User: The target is a 2Fe-2S iron-sulfur cluster binding domain-containing protein from Cytophagales. The site spans strands and neighboring loops, and the binder is a nanobody.

Target sequence: MSIHRANITVTVLYEGREHVLRTYTHEYRSLMALIYDKLYVVNFGDCKGIGRCGTCHVRLPEDAEETLLIRSGNEPNTLGKMTGVLPTSRLSCHMPIDERLHALRVEIMQDEEPGLY

Starting nanobody: QVQLVESGGGLVQPGGSLRLSCAASRSISDIYAVGWYRQAPGKERESVASHTEYSSPKYADSVKGRFTISRDNAKNTVYLQMNSLKPEDTAVYYCTTTERRTFETSWGQGTQVTVSS

Modelled complex:
Amino acid sequence: MSIHRANITVTVLYEGREHVLRTYTHEYRSLMALIYDKLYVVNFGDCKGIGRCGTCHVRLPEDAEETLLIRSGNEPNTLGKMTGVLPTSRLSCHMPIDERLHALRVEIMQDEEPGLY
Amino acid sequence: QVQLVESGGGLVQPGGSLRLSCAASRSISDIYAVGWYRQAPGKERESVASHTEYSSPKYADSVKGRFTISRDNAKNTVYLQMNSLKPEDTAVYYCTTTERRTFETSWGQGTQVTVSS
């Protein structure tokens, strides 16, 4: 293992199943990119990670490390227009993959019928 | 960890109904998501129904319109109402709960449902 990377495991809750995703720092640009590559999620990341469409919405557990709950960029505006948003909600396209994600459990928030904004 | 005990399984004729119950060892109000899984002989375990807080319930295609997940917080109980049962629904049914604090999932021991004439 290179001293410049760390192995990262994230457990994704989706459609009533747990998916353990393994990666390392610098393999993917964001949690959205990891999820997009490893799982088929309908319409996930439709805005290609710019944070305008909300299709990369995830919820974090309440005990998530506090800095993981800090929203950035246009994330607050996008989440503010959506339903089903909690204080632990994030857009995964704004979540870089670093050591704070290791062992994190997240839920993908998808409606059964994806809509237009 | 939440302890879960399922009940209400048994033998039923095709077209019949059963209501499965899942008693939780502590308050359901601390529970982020509830779910039901099943495993038939020789098959992989599959998600049947799930309900994440502040979202609509989700169902496997094979049970949509026939099964309904619900919960009674006062009784700390999750239910699966199973109508129009078919022989293909024969399986061991498992209840799950996911904690809000950690997103860790707890599983019951399972209850047998057999649909046969």

How do they meet?

Expert: The structures are models, and every effect on binding is calculated from them rather than measured. With each chain numbered sequentially, binder F103 in CDR3 rests on a patch that includes target L13, P61 and V106. Binder R101 forms a salt bridge with target D63, binder Y32 and T52 hydrogen-bond to target E107, and the framework touches target G16.

User: What do K to Y at position 58, T to I at 98 and F to L at 103 do?

Expert: The predicted effect is positive, and this becomes the parent, the design that later replacements build on. Binder Y58 lies against target R17, whereas lysine only grazed target Q110. Binder I98 makes fuller contact with target L13, plausibly a better hydrophobic match, and binder L103 keeps most of the phenylalanine's patch. The pose also shifts, exchanging some hydrogen bonds, so no single replacement earns the credit.

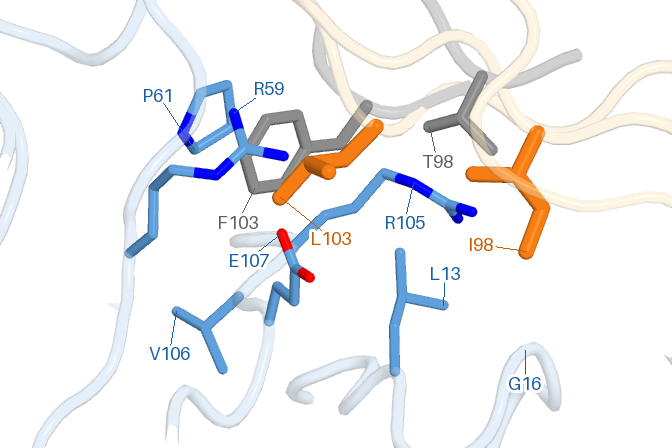
Binder F to L at 103 and T to I at 98 near target L13, P61 and V106, with old side chains gray, new ones orange and target residues blue. Each close-up shows one of several predicted models, with close polar atoms joined by dashes; only those that persist from model to model count as bonds in the text.

User: What about Y to K at position 54, Y to G at 58 and I to G at 98?

Expert: This step is strongly disfavored by the calculation, and no reliable pose emerges. Binder Y54 has no steady contact to lose, so the likelier cost is stripping away the side chains that cover target R17 and L13.

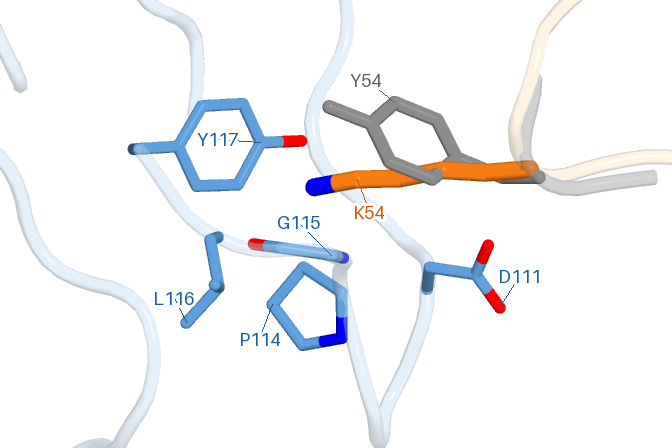
Binder Y to K at 54, overlaid on the parent's pose near target D111 and L116.

User: And Y to K at position 58, E to K at 104 and T to N at 105?

Expert: The variant scores far below the parent and cannot be placed confidently. Lysine at 58 may bring positive charge near target R17, while asparagine may disturb binder T105's hydrogen bonds to target E18 and R105. Binder E104 only brushes target R105.

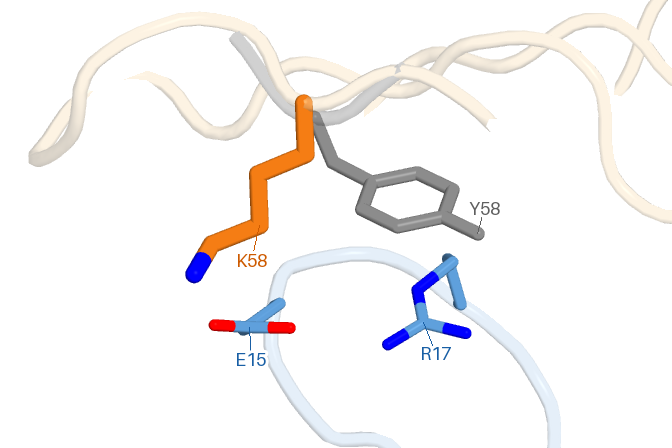
Binder Y to K at 58, overlaid on the parent's pose near target E15 and R17.

User: How does S to R at position 55 fare?

Expert: It is predicted to be neutral, so the parent stays. Serine has no steady contact, while arginine forms a salt bridge with target E112. The cost of desolvating and ordering two flexible side chains may cancel their attraction.

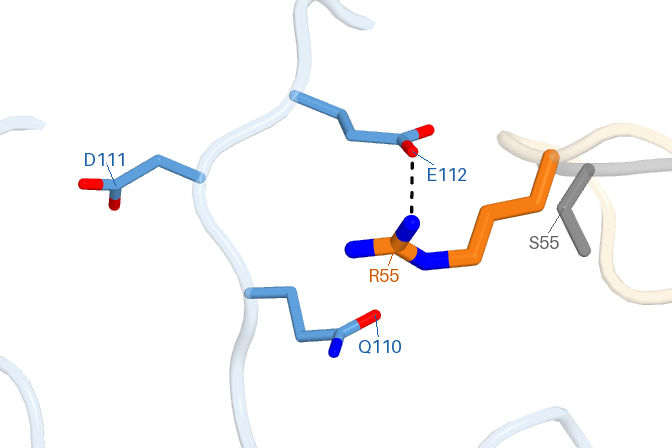
Binder S to R at 55 near target Q110, D111 and E112.

User: What happens with I to V at position 98, T to V at 102 and T to N at 105?

Expert: Predicted binding is much weaker, with no dependable pose. Binder T102 is peripheral, so a shorter reach toward target L13 from 98, or altered hydrogen bonding from 105, seems more likely to matter.

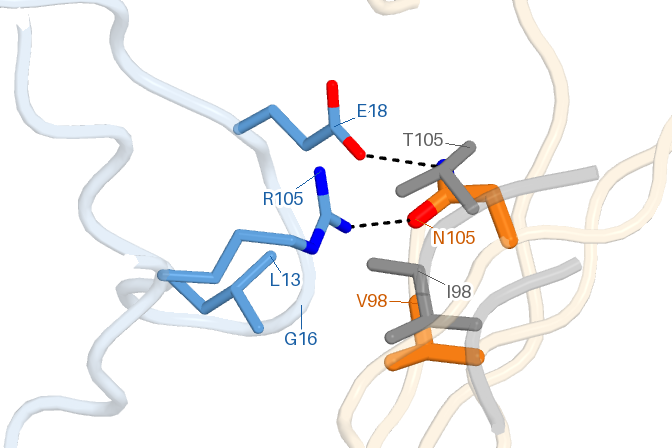
Binder T to N at 105 and I to V at 98 near target L13, E18 and R105.

User: And A to I at position 33, Y to F at 58 and R to I at 100?

Expert: The predicted effect is strongly negative, and the pose is uncertain. Binder A33 sits against target G16, where isoleucine may not fit. The ring beside target R17 also loses its hydroxyl, and the residue whose backbone bonds to target R59 changes, leaving the cause unresolved.

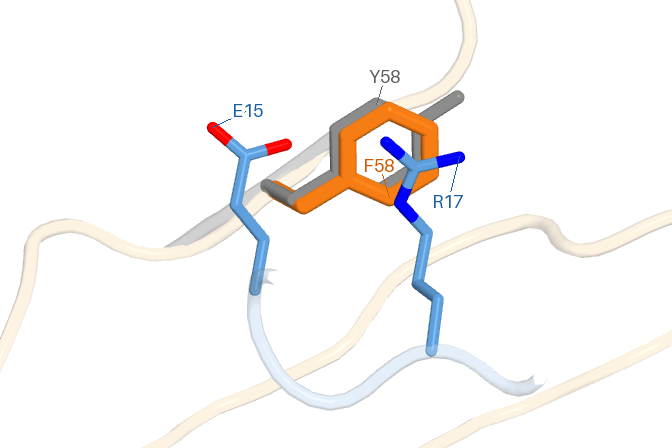
Binder Y to F at 58, overlaid on the parent's pose near target E15 and R17.

User: What about T to P at position 52 with S to R at 55?

Expert: The pair scores above the parent and replaces it. Threonine touched target E15, and proline covers both E15 and G16. Binder R55 now hydrogen-bonds to the backbone of target Q110. Since arginine alone is neutral, proline probably contributes, directly or by shaping CDR2 to position the arginine.

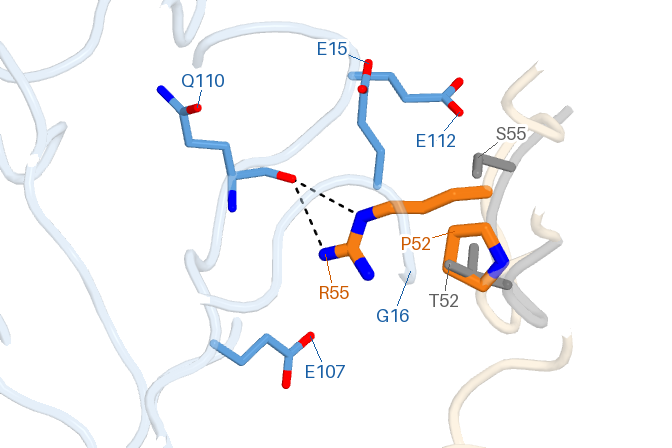
Binder T to P at 52 and S to R at 55 near target E15, G16 and Q110.

User: How about S to L at position 56 and L to V at 103?

Expert: They are predicted to be highly deleterious, leaving no trustworthy pose. Binder S56 has no steady partner, but L103 nestles among target L13, P61 and V106, a patch that the shorter valine may underfill.

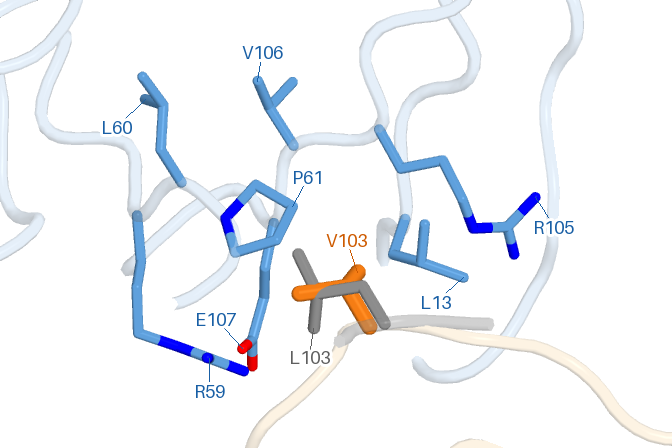
Binder L to V at 103 near target L13, P61 and V106.

User: What does Y to L at position 32 do?

Expert: Predicted binding is stronger, making this the new parent. Leucine keeps the contact with target E107 and gives up the one with G16. A smaller side chain may fit more comfortably, though the contacts alone do not explain the gain.

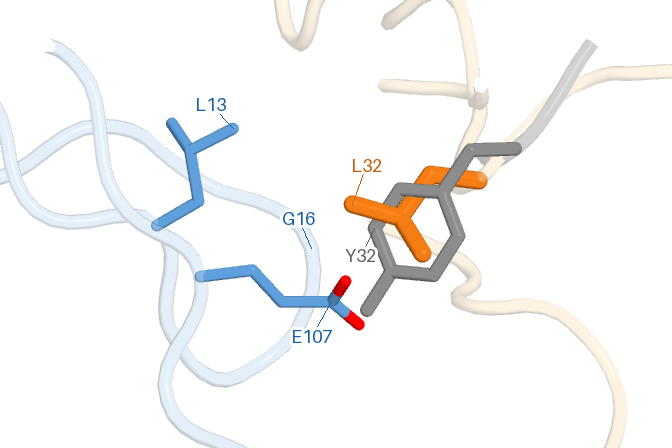
Binder Y to L at 32 near target L13, G16 and E107.

User: And L to I at position 32, Y to L at 58 and R to M at 101?

Expert: This step scores below the parent. Binder M101 retains the backbone hydrogen bond with target E62 but cannot form arginine's salt bridge to it. Binder L58 loses target R17, while binder I32 still meets target E107. Either loss could contribute.

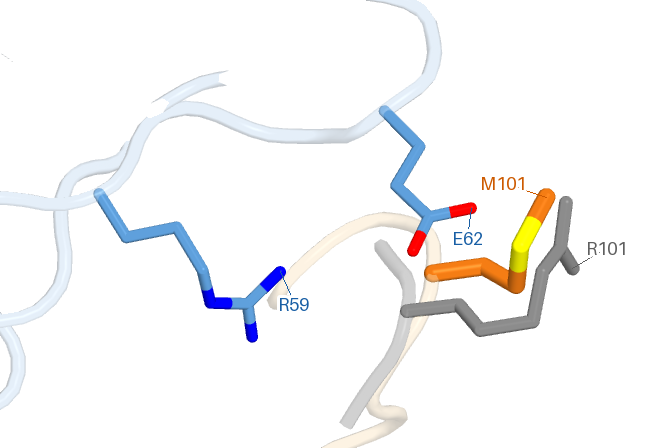
Binder R to M at 101 near target R59 and E62.

User: What about R to H at position 101 and L to I at 103?

Expert: The calculation strongly disfavors them. Histidine exchanges the salt bridge to target E62 for a hydrogen bond, and isoleucine keeps all of leucine's partners. Some packing on target E15 and G16 disappears elsewhere. Lost charge or altered branching may matter, but these contacts hardly explain so large a drop.

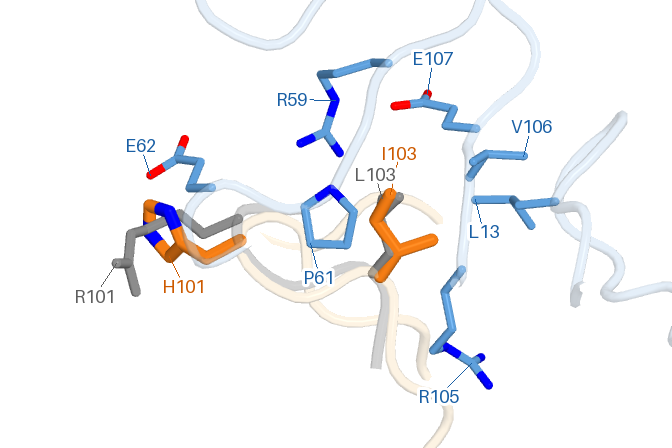
Binder L to I at 103 and R to H at 101 near target L13, P61 and E62.

User: How does L to F at position 32 fare?

Expert: Its predicted effect is negative. Both side chains touch target E107, so the contacts give no clear reason. With tyrosine also trailing leucine, an aromatic ring seems less suited to this spot.

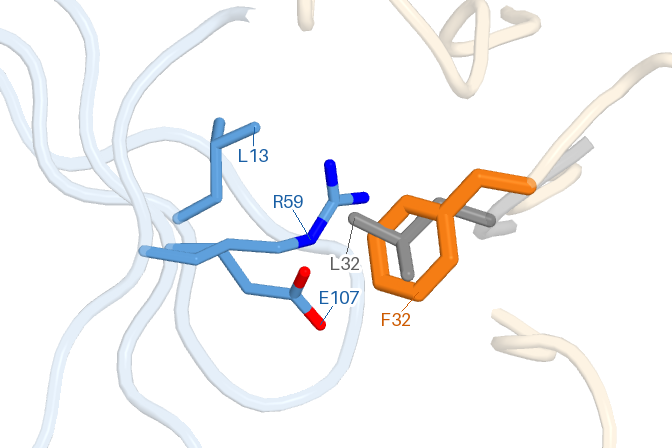
Binder L to F at 32 near target L13, R59 and E107.

User: And I to M at position 31, R to G at 55 and E to S at 99?

Expert: Predicted binding is far weaker. Binder positions 31 and 99 make no steady contact before or after. Glycine loses arginine's packing on target Q110 and its hydrogen bond, in this parent, to the backbone of target D111. Contacts along target E15 to E18 also rearrange, so altered loop shape may share the blame.

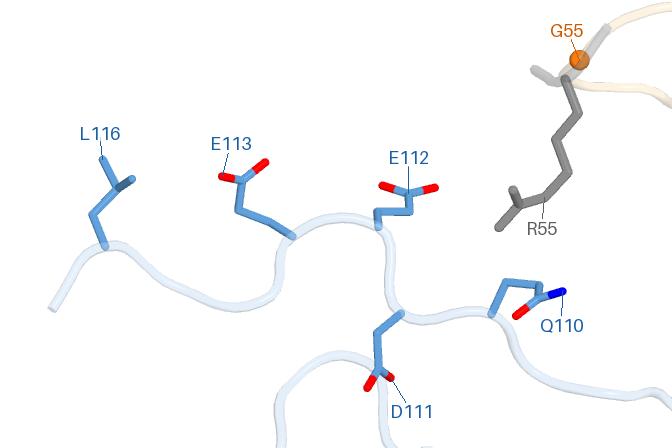
Binder R to G at 55 near target Q110, D111 and E112.

User: What happens with L to N at position 32 and L to E at 103?

Expert: The variant scores far below the parent, without a credible pose. Both leucines lie against target E107. Glutamate at 103 would put negative charge near that acid and into a largely hydrophobic patch, which is probably costly.

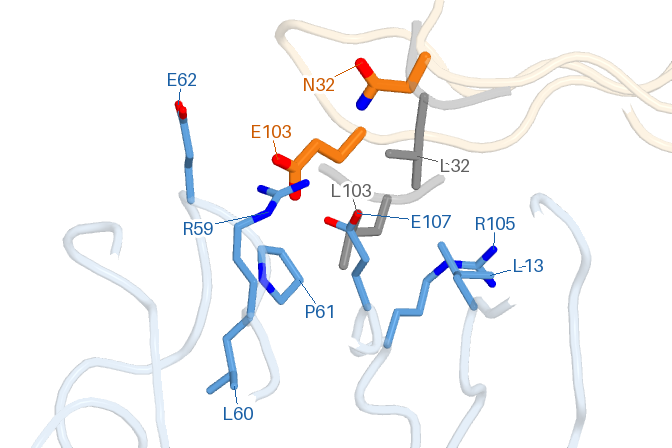
Binder L to E at 103 and L to N at 32, overlaid on the parent's pose near target L13, P61 and E107.

User: How about P to S at position 52, Y to L at 58 and R to K at 100?

Expert: They are predicted to be deleterious. Serine trades proline's packing for a hydrogen bond to the backbone of target G16, and leucine again loses target R17. Lysine preserves the backbone's bond to target R59, so lost packing is the likelier cause.

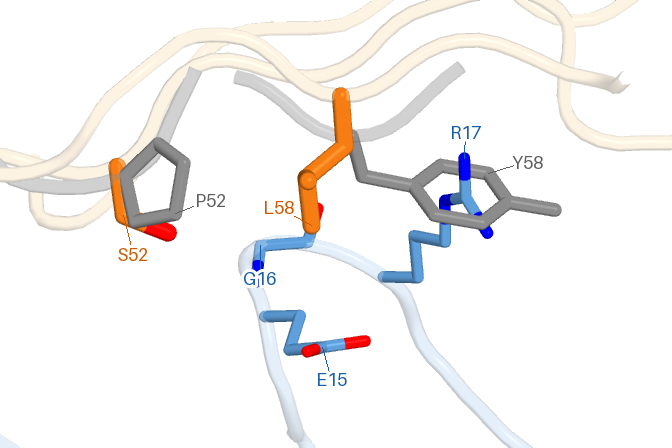
Binder P to S at 52 and Y to L at 58 near target E15, G16 and R17.

User: And L to V at position 103 with E to V at 104?

Expert: The predicted effect is strongly negative. Binder V103 no longer reaches target V106 or E107, while position 104 still only skims target R105. Framework contacts with target R17 and E18 vanish too, suggesting that an underfilled patch unsettles the wider interface.

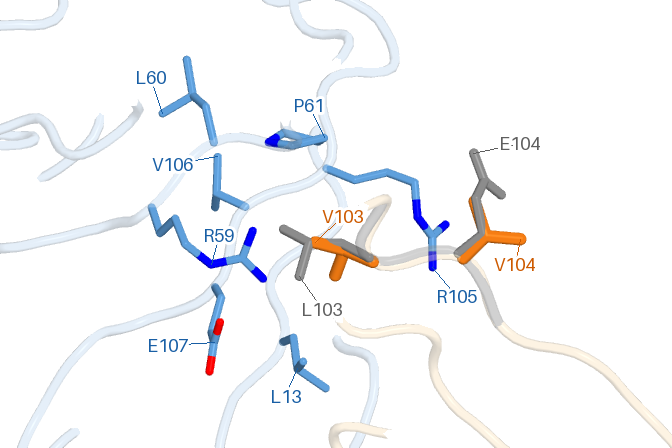
Binder L to V at 103 and E to V at 104 near target R105, V106 and E107.

User: What do R to D at position 100 and L to D at 103 do?

Expert: Predicted binding is much weaker, and no convincing pose remains. The parent uses these positions for a backbone bond to target R59 and for hydrophobic packing. Aspartate is a poor substitute for that packing, and the acidic site may repel the added charges.

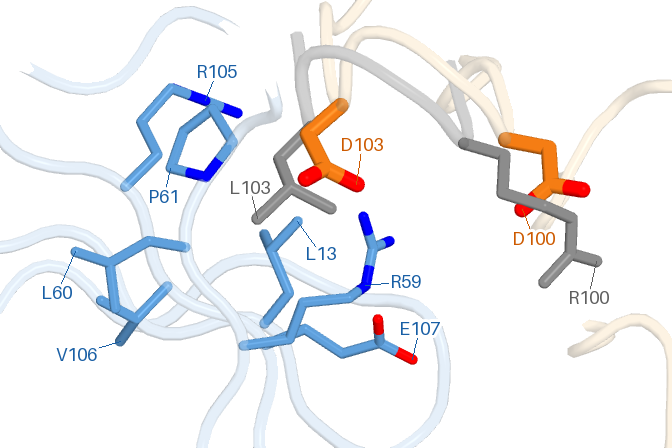
Binder L to D at 103 and R to D at 100, overlaid on the parent's pose near target L13, R59 and E107.

User: What about L to Y at position 32, Y to K at 58 and T to N at 105?

Expert: This step is heavily disfavored by the calculation. Binder Y32 gains hydrogen bonds to the target backbone from Y14 to G16, but binder K58 loses target R17, and binder N105 loses the hydrogen bond to target R105. Binder E104 also approaches the like-charged target D63. The new bonds apparently cannot compensate.

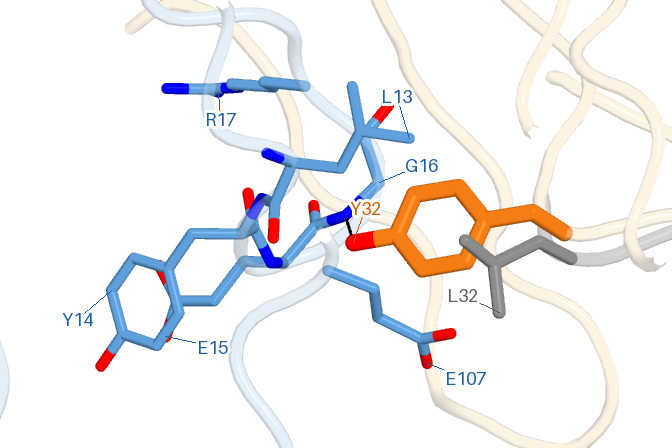
Binder L to Y at 32 near target Y14, E15, G16 and E107.

User: And Y to H at position 58?

Expert: It scores below the parent. Histidine keeps target E15 but loses R17, as leucine and lysine do. This isolated replacement suggests that tyrosine's larger ring is useful for spanning both.

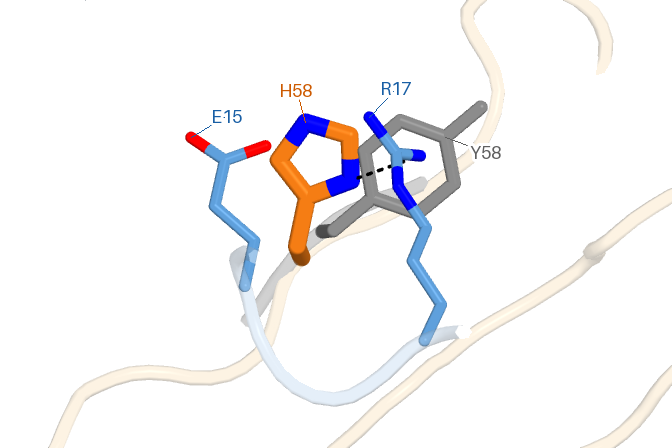
Binder Y to H at 58 near target E15 and R17.

User: Which design is best overall?

Expert: The parent formed by Y to L at position 32, which scores far above the start and has a confidently modelled interface. It also carries P52, R55, Y58, I98 and L103.

Final nanobody: QVQLVESGGGLVQPGGSLRLSCAASRSISDILAVGWYRQAPGKERESVASHPEYRSPYYADSVKGRFTISRDNAKNTVYLQMNSLKPEDTAVYYCTTIERRTLETSWGQGTQVTVSS

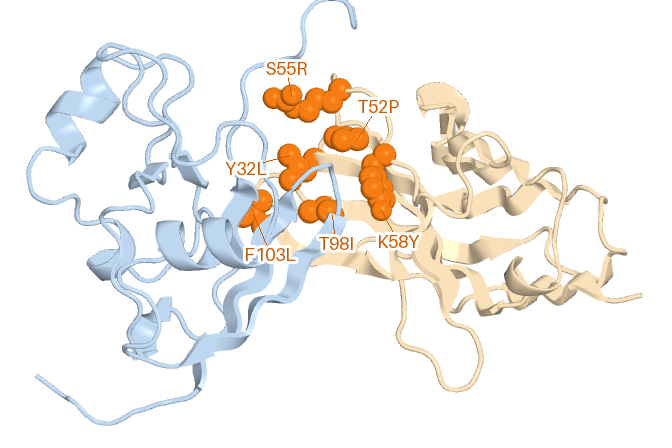
The whole complex, with the target pale blue, the binder pale orange and side chains that differ from the start as orange spheres.

User: What does this target want from a binder?

Expert: The predictions favor a hydrophobic center, with binder L103 among target L13, P61 and V106, and binder I98 on target L13 and G16. Around it, they favor leucine at 32 against target E107, compact A33 and P52 over target G16, and tyrosine at 58 across target E15 and R17. At the polar rim, binder R55 reaches the backbone of target D111, binder R101 pairs with target E62, and binder T105 bonds to target E18 and R105.

The predictions disfavor aromatic rings at binder position 32 and histidine at 58, each tested alone. Evidence from combined replacements is less specific, but argues against acidic or beta-branched residues at 103, glycine at contact positions, asparagine at 105 and losing the positive charge at 101.